The target was a DUF961 domain-containing protein from Eubacteriales, possibly represented here by a single domain, and the binder was a nanobody (VHH).

Target sequence: MLKLNQLIIDAPATVGDHFRFLGFKPAYEYANGQPTQKIKGYRCEVVMLDRGYSTLYVTVPQAPENLAFDSPVVVKDLVLKAYVISGKCRIVATASSIEALTVE

Starting nanobody: QWQLVESGGGLVQAGGSLRLSCTASGFTFSRHPLGWYRQTAGNEREWVAFIDSRYITTYADSVEGRFTISRDNAKNTVYLQMNSLKPEDTAVYYCAAVEFNRRTLSVQFYWGQGTPVTVSS

The site combined the target's strand residues R20, L22, V47 and Y53 with its loop residues L49 to G52, F69 and D70. Numbering is sequential along each chain and follows no antibody scheme. All structures and outcomes below are predictions from models, and none was checked by experiment.

In the starting design, the binder's framework met the target's D50 to G52 stretch: W47 lay against it, and Y37 hydrogen-bonded to the G52 backbone. Binder P33 (CDR1), F50 (CDR2), F100 and F109 (both CDR3) gathered around target Y53, while F100, R102 and L105 rested on target F69. In CDR2, T58 hydrogen-bonded to the backbone of target L49, and D52 formed a salt bridge with target R20, which also had the like charge of binder R54 nearby. Each trial edited the best design so far, called the template, and was compared with it.

## Trial 1: V98I and N101Y

The CDR3 edits V98I and N101Y together gave a poorer predicted binder and were dropped. Binder V98 had only grazed target Y53, as N101 had target F69. The variant could not be placed reliably on the target, so its contacts were unknown. Both edits added bulk, which may have disturbed the loop, but the trial did not separate them.

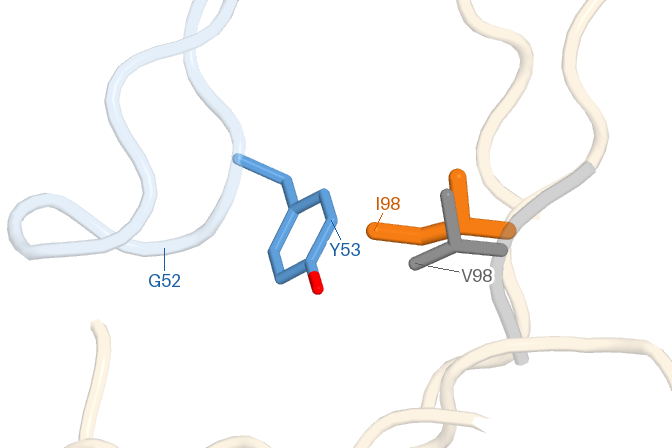
V98I beside target G52 and Y53, with the old side chain in gray, the new one in orange and target residues in blue. In every panel, a dashed line is a polar contact in that particular model; the description keeps to bonds found in a majority of the models.

## Trial 2: N101R and F109I

With N101R and F109I in CDR3, the modelled interface improved, and this variant became the template. Binder R101 brushed target F69 just as the asparagine had, while I109 gave up the phenylalanine's packing on target Y53 and only skimmed G52. The gains lay elsewhere: binder V98 settled against target Y53, F100 against target V47, and V107 against target L22. The salt bridge from binder D52 to target R20 was lost. A smaller residue at 109 may have let CDR3 sit closer to the hydrophobic surface, though neither edit could be credited alone.

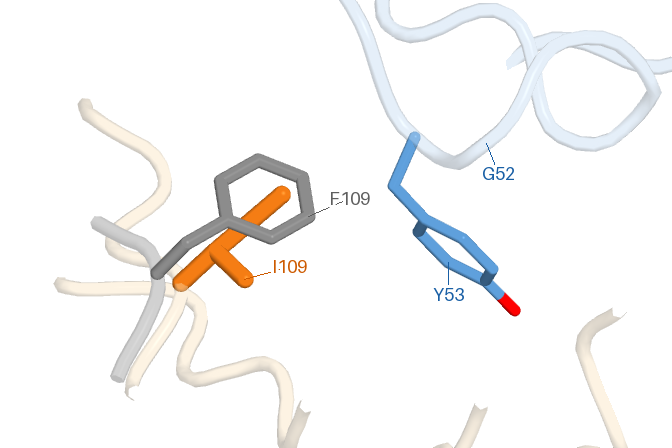
F109I with target G52 and Y53.

## Trial 3: R101P

R101P scored far below the template and was not kept. The CDR3 arginine had made only glancing contact with target F69, yet the proline variant had no dependable binding pose. Proline restricts the backbone and removes an amide hydrogen, so it probably distorted the loop right beside binder F100.

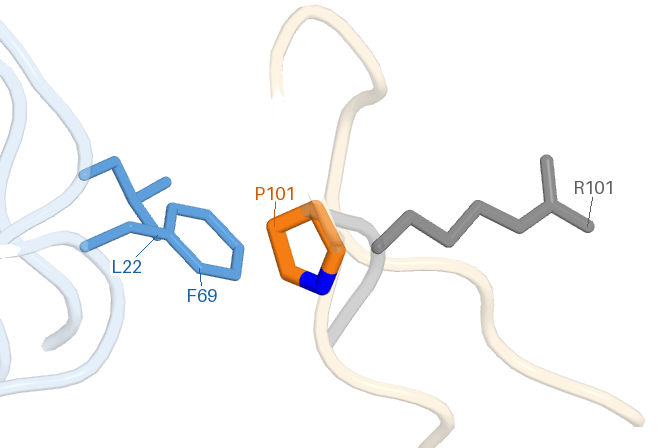
R101P, laid onto the template's pose, with target L22 and F69.

## Trial 4: V107L

Predicted affinity increased with V107L, which was carried forward. Valine at this CDR3 position had rested on target L22, whereas leucine lay against target V47 and Y53. Its extra carbon plausibly gave it the reach to join the hydrophobic cluster that binder F100 already occupied.

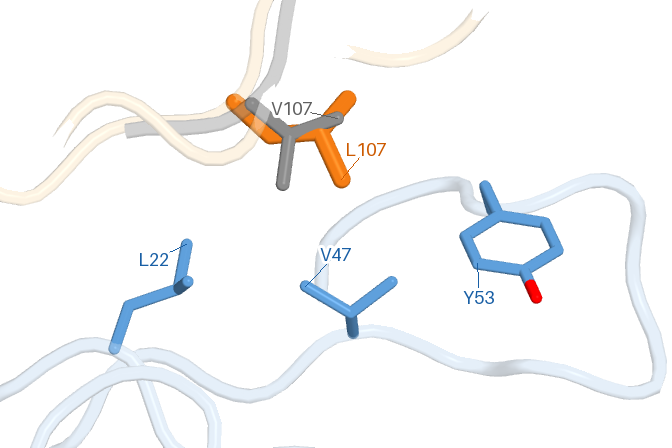
V107L with target L22, V47 and Y53.

## Trial 5: F100V and L107F

Combining F100V and L107F in CDR3 made a much poorer predicted binder, and the template stood. Binder F100 had spanned target R20, L22, V47, Y53, F69 and D70, with L107 sharing V47 and Y53. After the edits, no reliable pose emerged. Valine may have left a gap that a ring at 107 could not fill, or that ring may have crowded its neighbours; either edit could have been responsible.

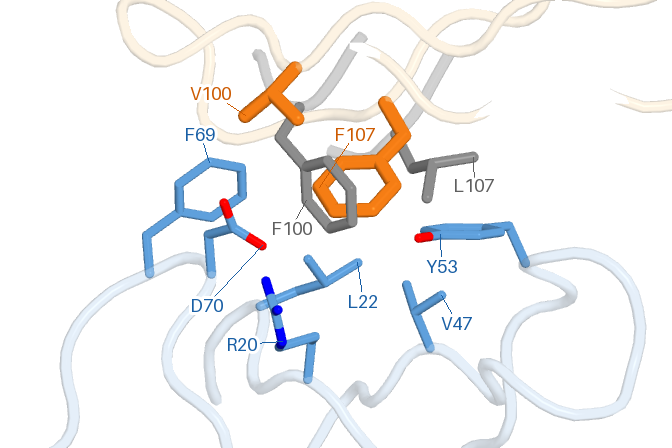
F100V and L107F with target R20, L22, V47, Y53, F69 and D70.

## Trial 6: F100W

The modelled interface deteriorated sharply with F100W, and phenylalanine was retained. Tryptophan touched the same target residues, R20, L22, V47, Y53, F69 and D70, so the contacts alone did not explain the result. One reading is that the larger indole, with its polar NH, fitted this surface less comfortably than a phenyl ring.

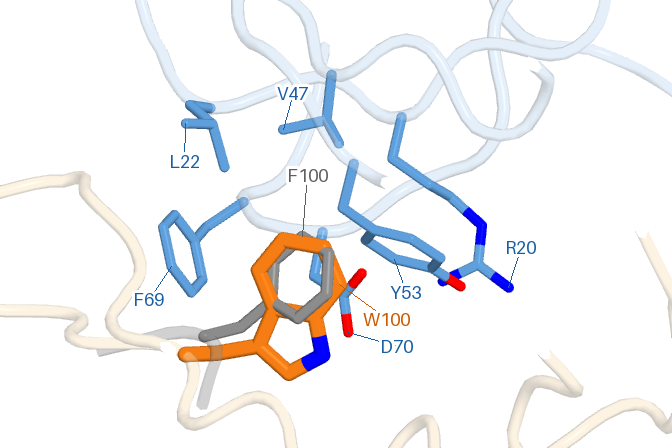
F100W among target R20, L22, V47, Y53, F69 and D70.

## Trial 7: I56R

I56R, in CDR2, scored above the template and was adopted. Neither isoleucine nor arginine held a lasting contact with the target, so no direct interaction accounted for the gain. Replacing a hydrophobic side chain with a positive one may have suited a solvent-facing position or added longer-range attraction to acidic target residues.

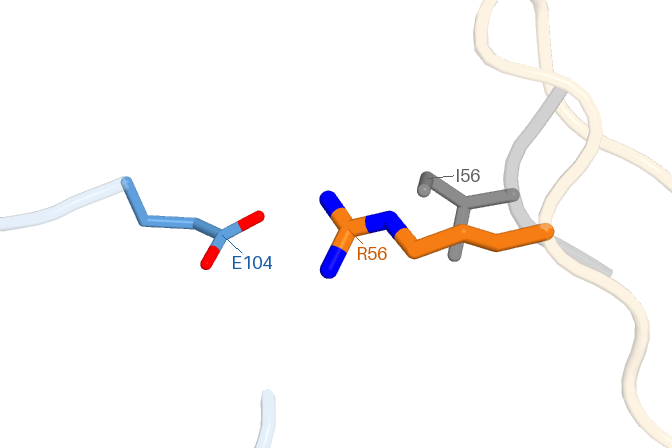
I56R with target E104.

## Trial 8: L107D

L107D caused a large decrease in predicted affinity and was rejected. The CDR3 leucine had lain against target V47 and Y53, and with aspartate the binder could no longer be positioned with confidence. Burying a carboxylate against nonpolar groups costs it favourable contacts with water, a likely reason why it failed where valine and leucine had both packed.

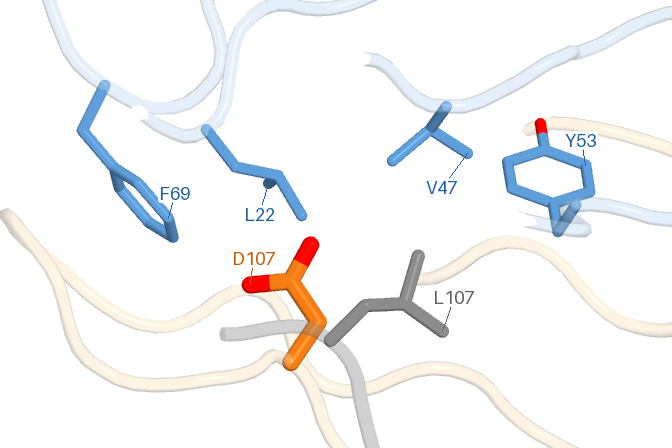
L107D, laid onto the template's pose, with target L22, V47, Y53 and F69.

## Trial 9: R56K

R56K left predicted affinity about the same, so arginine stayed. Lysine lightly touched target H18, where arginine had lacked a steady partner. The tie suggested that this CDR2 position had no particular need for arginine's guanidinium group, and that another long, positive side chain would serve.

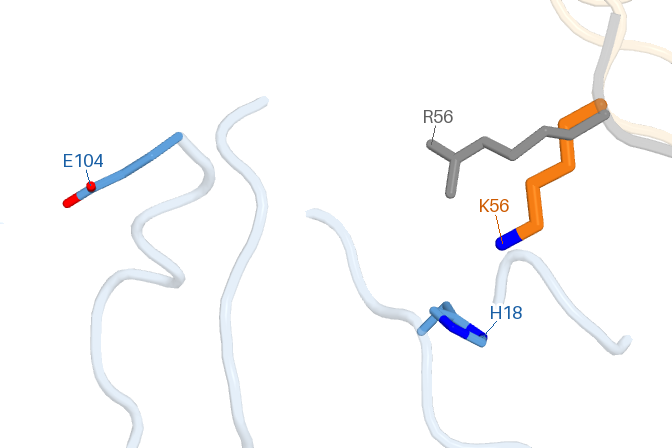
R56K with target H18 and E104.

## Trial 10: P33G

The CDR1 edit P33G produced a far poorer predicted binder and was discarded. Proline had sat against target Y53, and the glycine variant yielded no trustworthy pose. A proline ring packs well on an aromatic face and also stiffens its loop. Glycine does neither, and both losses may have mattered.

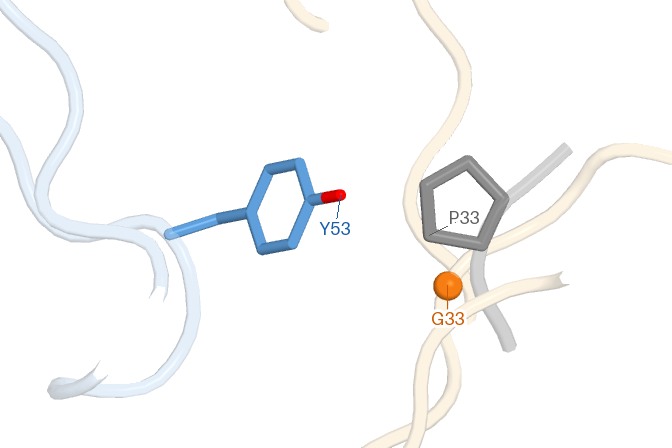
P33G with target Y53.

## Trial 11: Y55G and R101S

Y55G in CDR2 and R101S in CDR3 together scored about level with the template, and neither was carried forward. Binder position 55 had no persistent target contact before or after, and S101 grazed target F69 as arginine had. Binder R56, however, gained a hydrogen bond and packing with target H18, plus a salt bridge with target D50. These brought no net benefit, perhaps because the cost of shedding water or a more flexible CDR2 offset them.

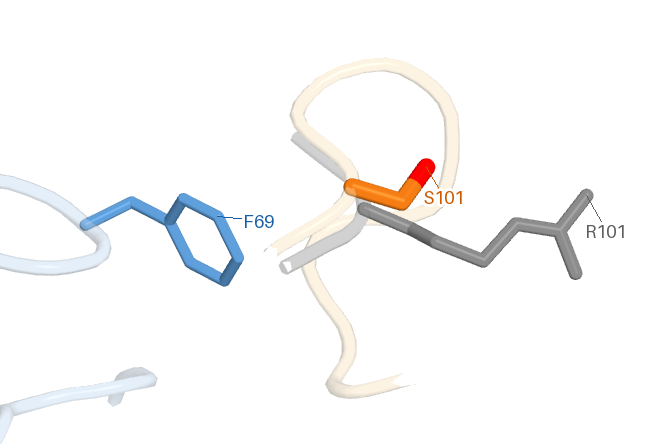
R101S, one of the paired edits, with target F69.

## Trial 12: R101S

On its own, R101S made an equivalent predicted binder, and the template was unchanged. Serine kept the same faint contact with target F69, so arginine's length and charge appeared dispensable. The new contacts of binder R56 did not recur, which pointed to Y55G as their likely source. The tolerance for serine also hinted, without proving it, that F109I had mattered more in trial 2.

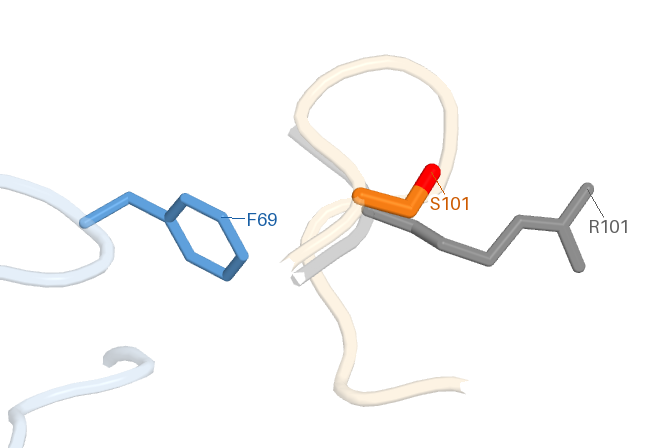
R101S as a single edit, with target F69.

## Trial 13: R101P

R101P, tried again on a template that now carried L107 and R56, decreased predicted affinity steeply and was set aside. Once more, a marginal contact with target F69 gave way to a complex that could not be modelled reliably. Since serine had replaced arginine without harm, proline's effect on the backbone was a likelier cause than the lost side chain.

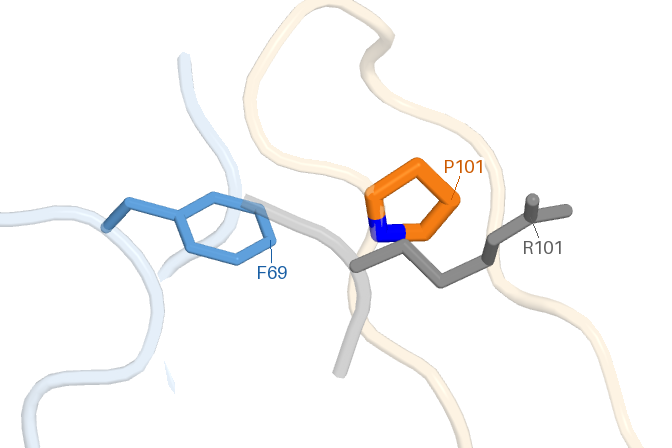
R101P with target F69.

## Trial 14: R54K

The modelled interface was essentially unchanged by R54K, which was not adopted. This CDR2 arginine had been near target R20 in the starting design, but it had no stable target contact in the template, and lysine made none either. Because the edit kept the positive charge, it did not show whether that charge mattered.

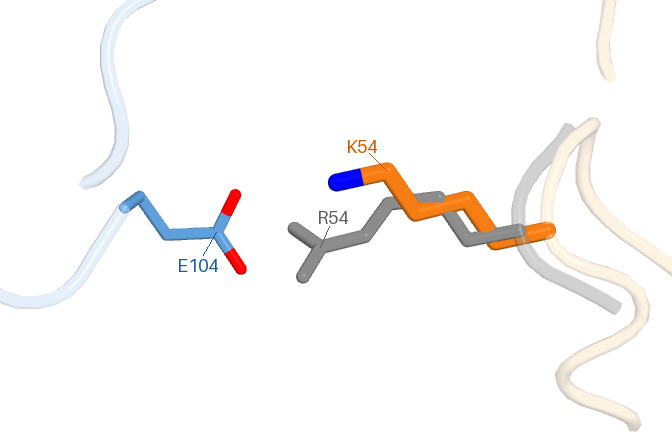
R54K with target E104.

## Trial 15: R101Y

R101Y scored below the template, so arginine remained. Tyrosine touched target F69 as lightly as arginine had, but neighbouring binder F100 lost its packing against target R20. The bulky ring may have shifted the loop enough to pull F100 partly out of place. This was consistent with trial 1, which also put tyrosine here, although the effect of V98I remained unknown.

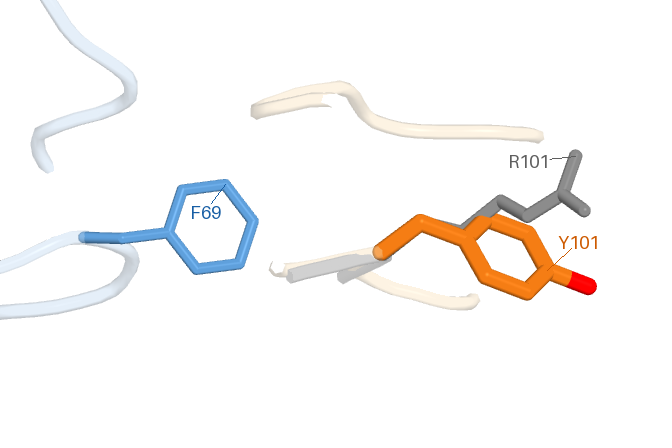
R101Y with target F69.

## Trial 16: R31L

Predicted affinity held steady with R31L, and the template was kept. Neither side chain at this CDR1 position engaged the target consistently, which probably explained why exchanging a charged residue for a hydrophobic one made so little difference.

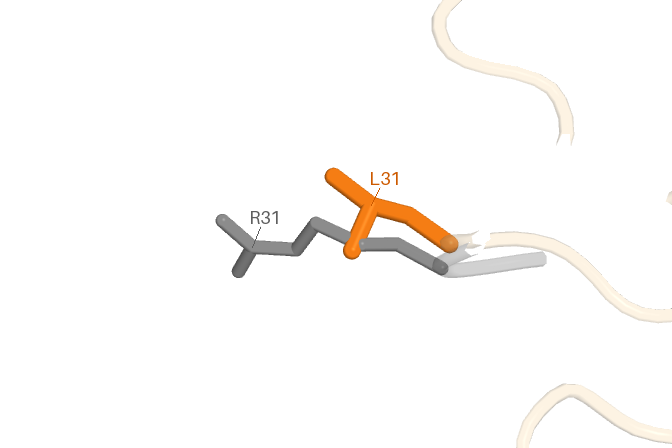
R31L, with no target residue close enough to be drawn.

## The resulting design

The best design overall came from trial 7 and carried I56R, N101R, V107L and F109I. It scored far above the starting design, and its interface was predicted with confidence.

Final nanobody: QWQLVESGGGLVQAGGSLRLSCTASGFTFSRHPLGWYRQTAGNEREWVAFIDSRYRTTYADSVEGRFTISRDNAKNTVYLQMNSLKPEDTAVYYCAAVEFRRRTLSLQIYWGQGTPVTVSS

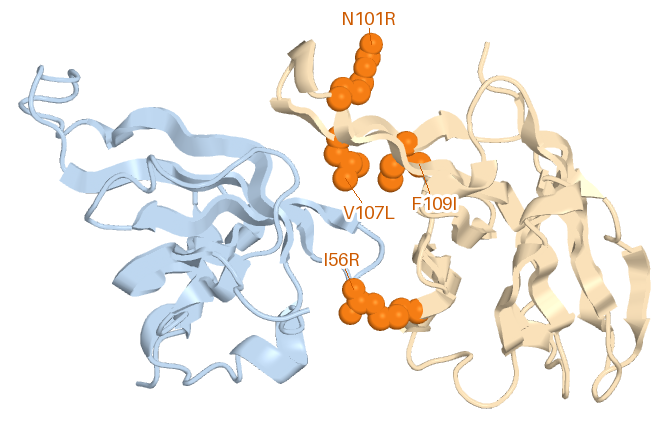
The whole final complex, with the target in pale blue, the binder in pale orange and side chains that differ from the start as orange spheres.

The predictions favored a closely fitted hydrophobic cluster around target Y53 and V47, extending to L22 and F69. Binder F100 made the broadest contact, and phenylalanine suited that position far better than tryptophan. Position 107 did best with leucine, ahead of valine and far ahead of aspartate, and position 33 strongly preferred proline to glycine. Binder F50 and V98 completed the packing around target Y53, R102 and L105 covered target F69, and framework Y37 and W47 held the target's D50 to G52 loop, although none of these was varied alone.

Outside that core, the predictions favored arginine or lysine at binder position 56 and a polar residue such as arginine or serine at 101, with isoleucine at 109 supported only as part of a pair. Positions 31, 54 and 55 tolerated the edits tried. The changes to avoid in the binder, according to the models, were proline or tyrosine at 101, glycine at 33, a negative charge at 107, tryptophan at 100, and the combination of F100V with L107F.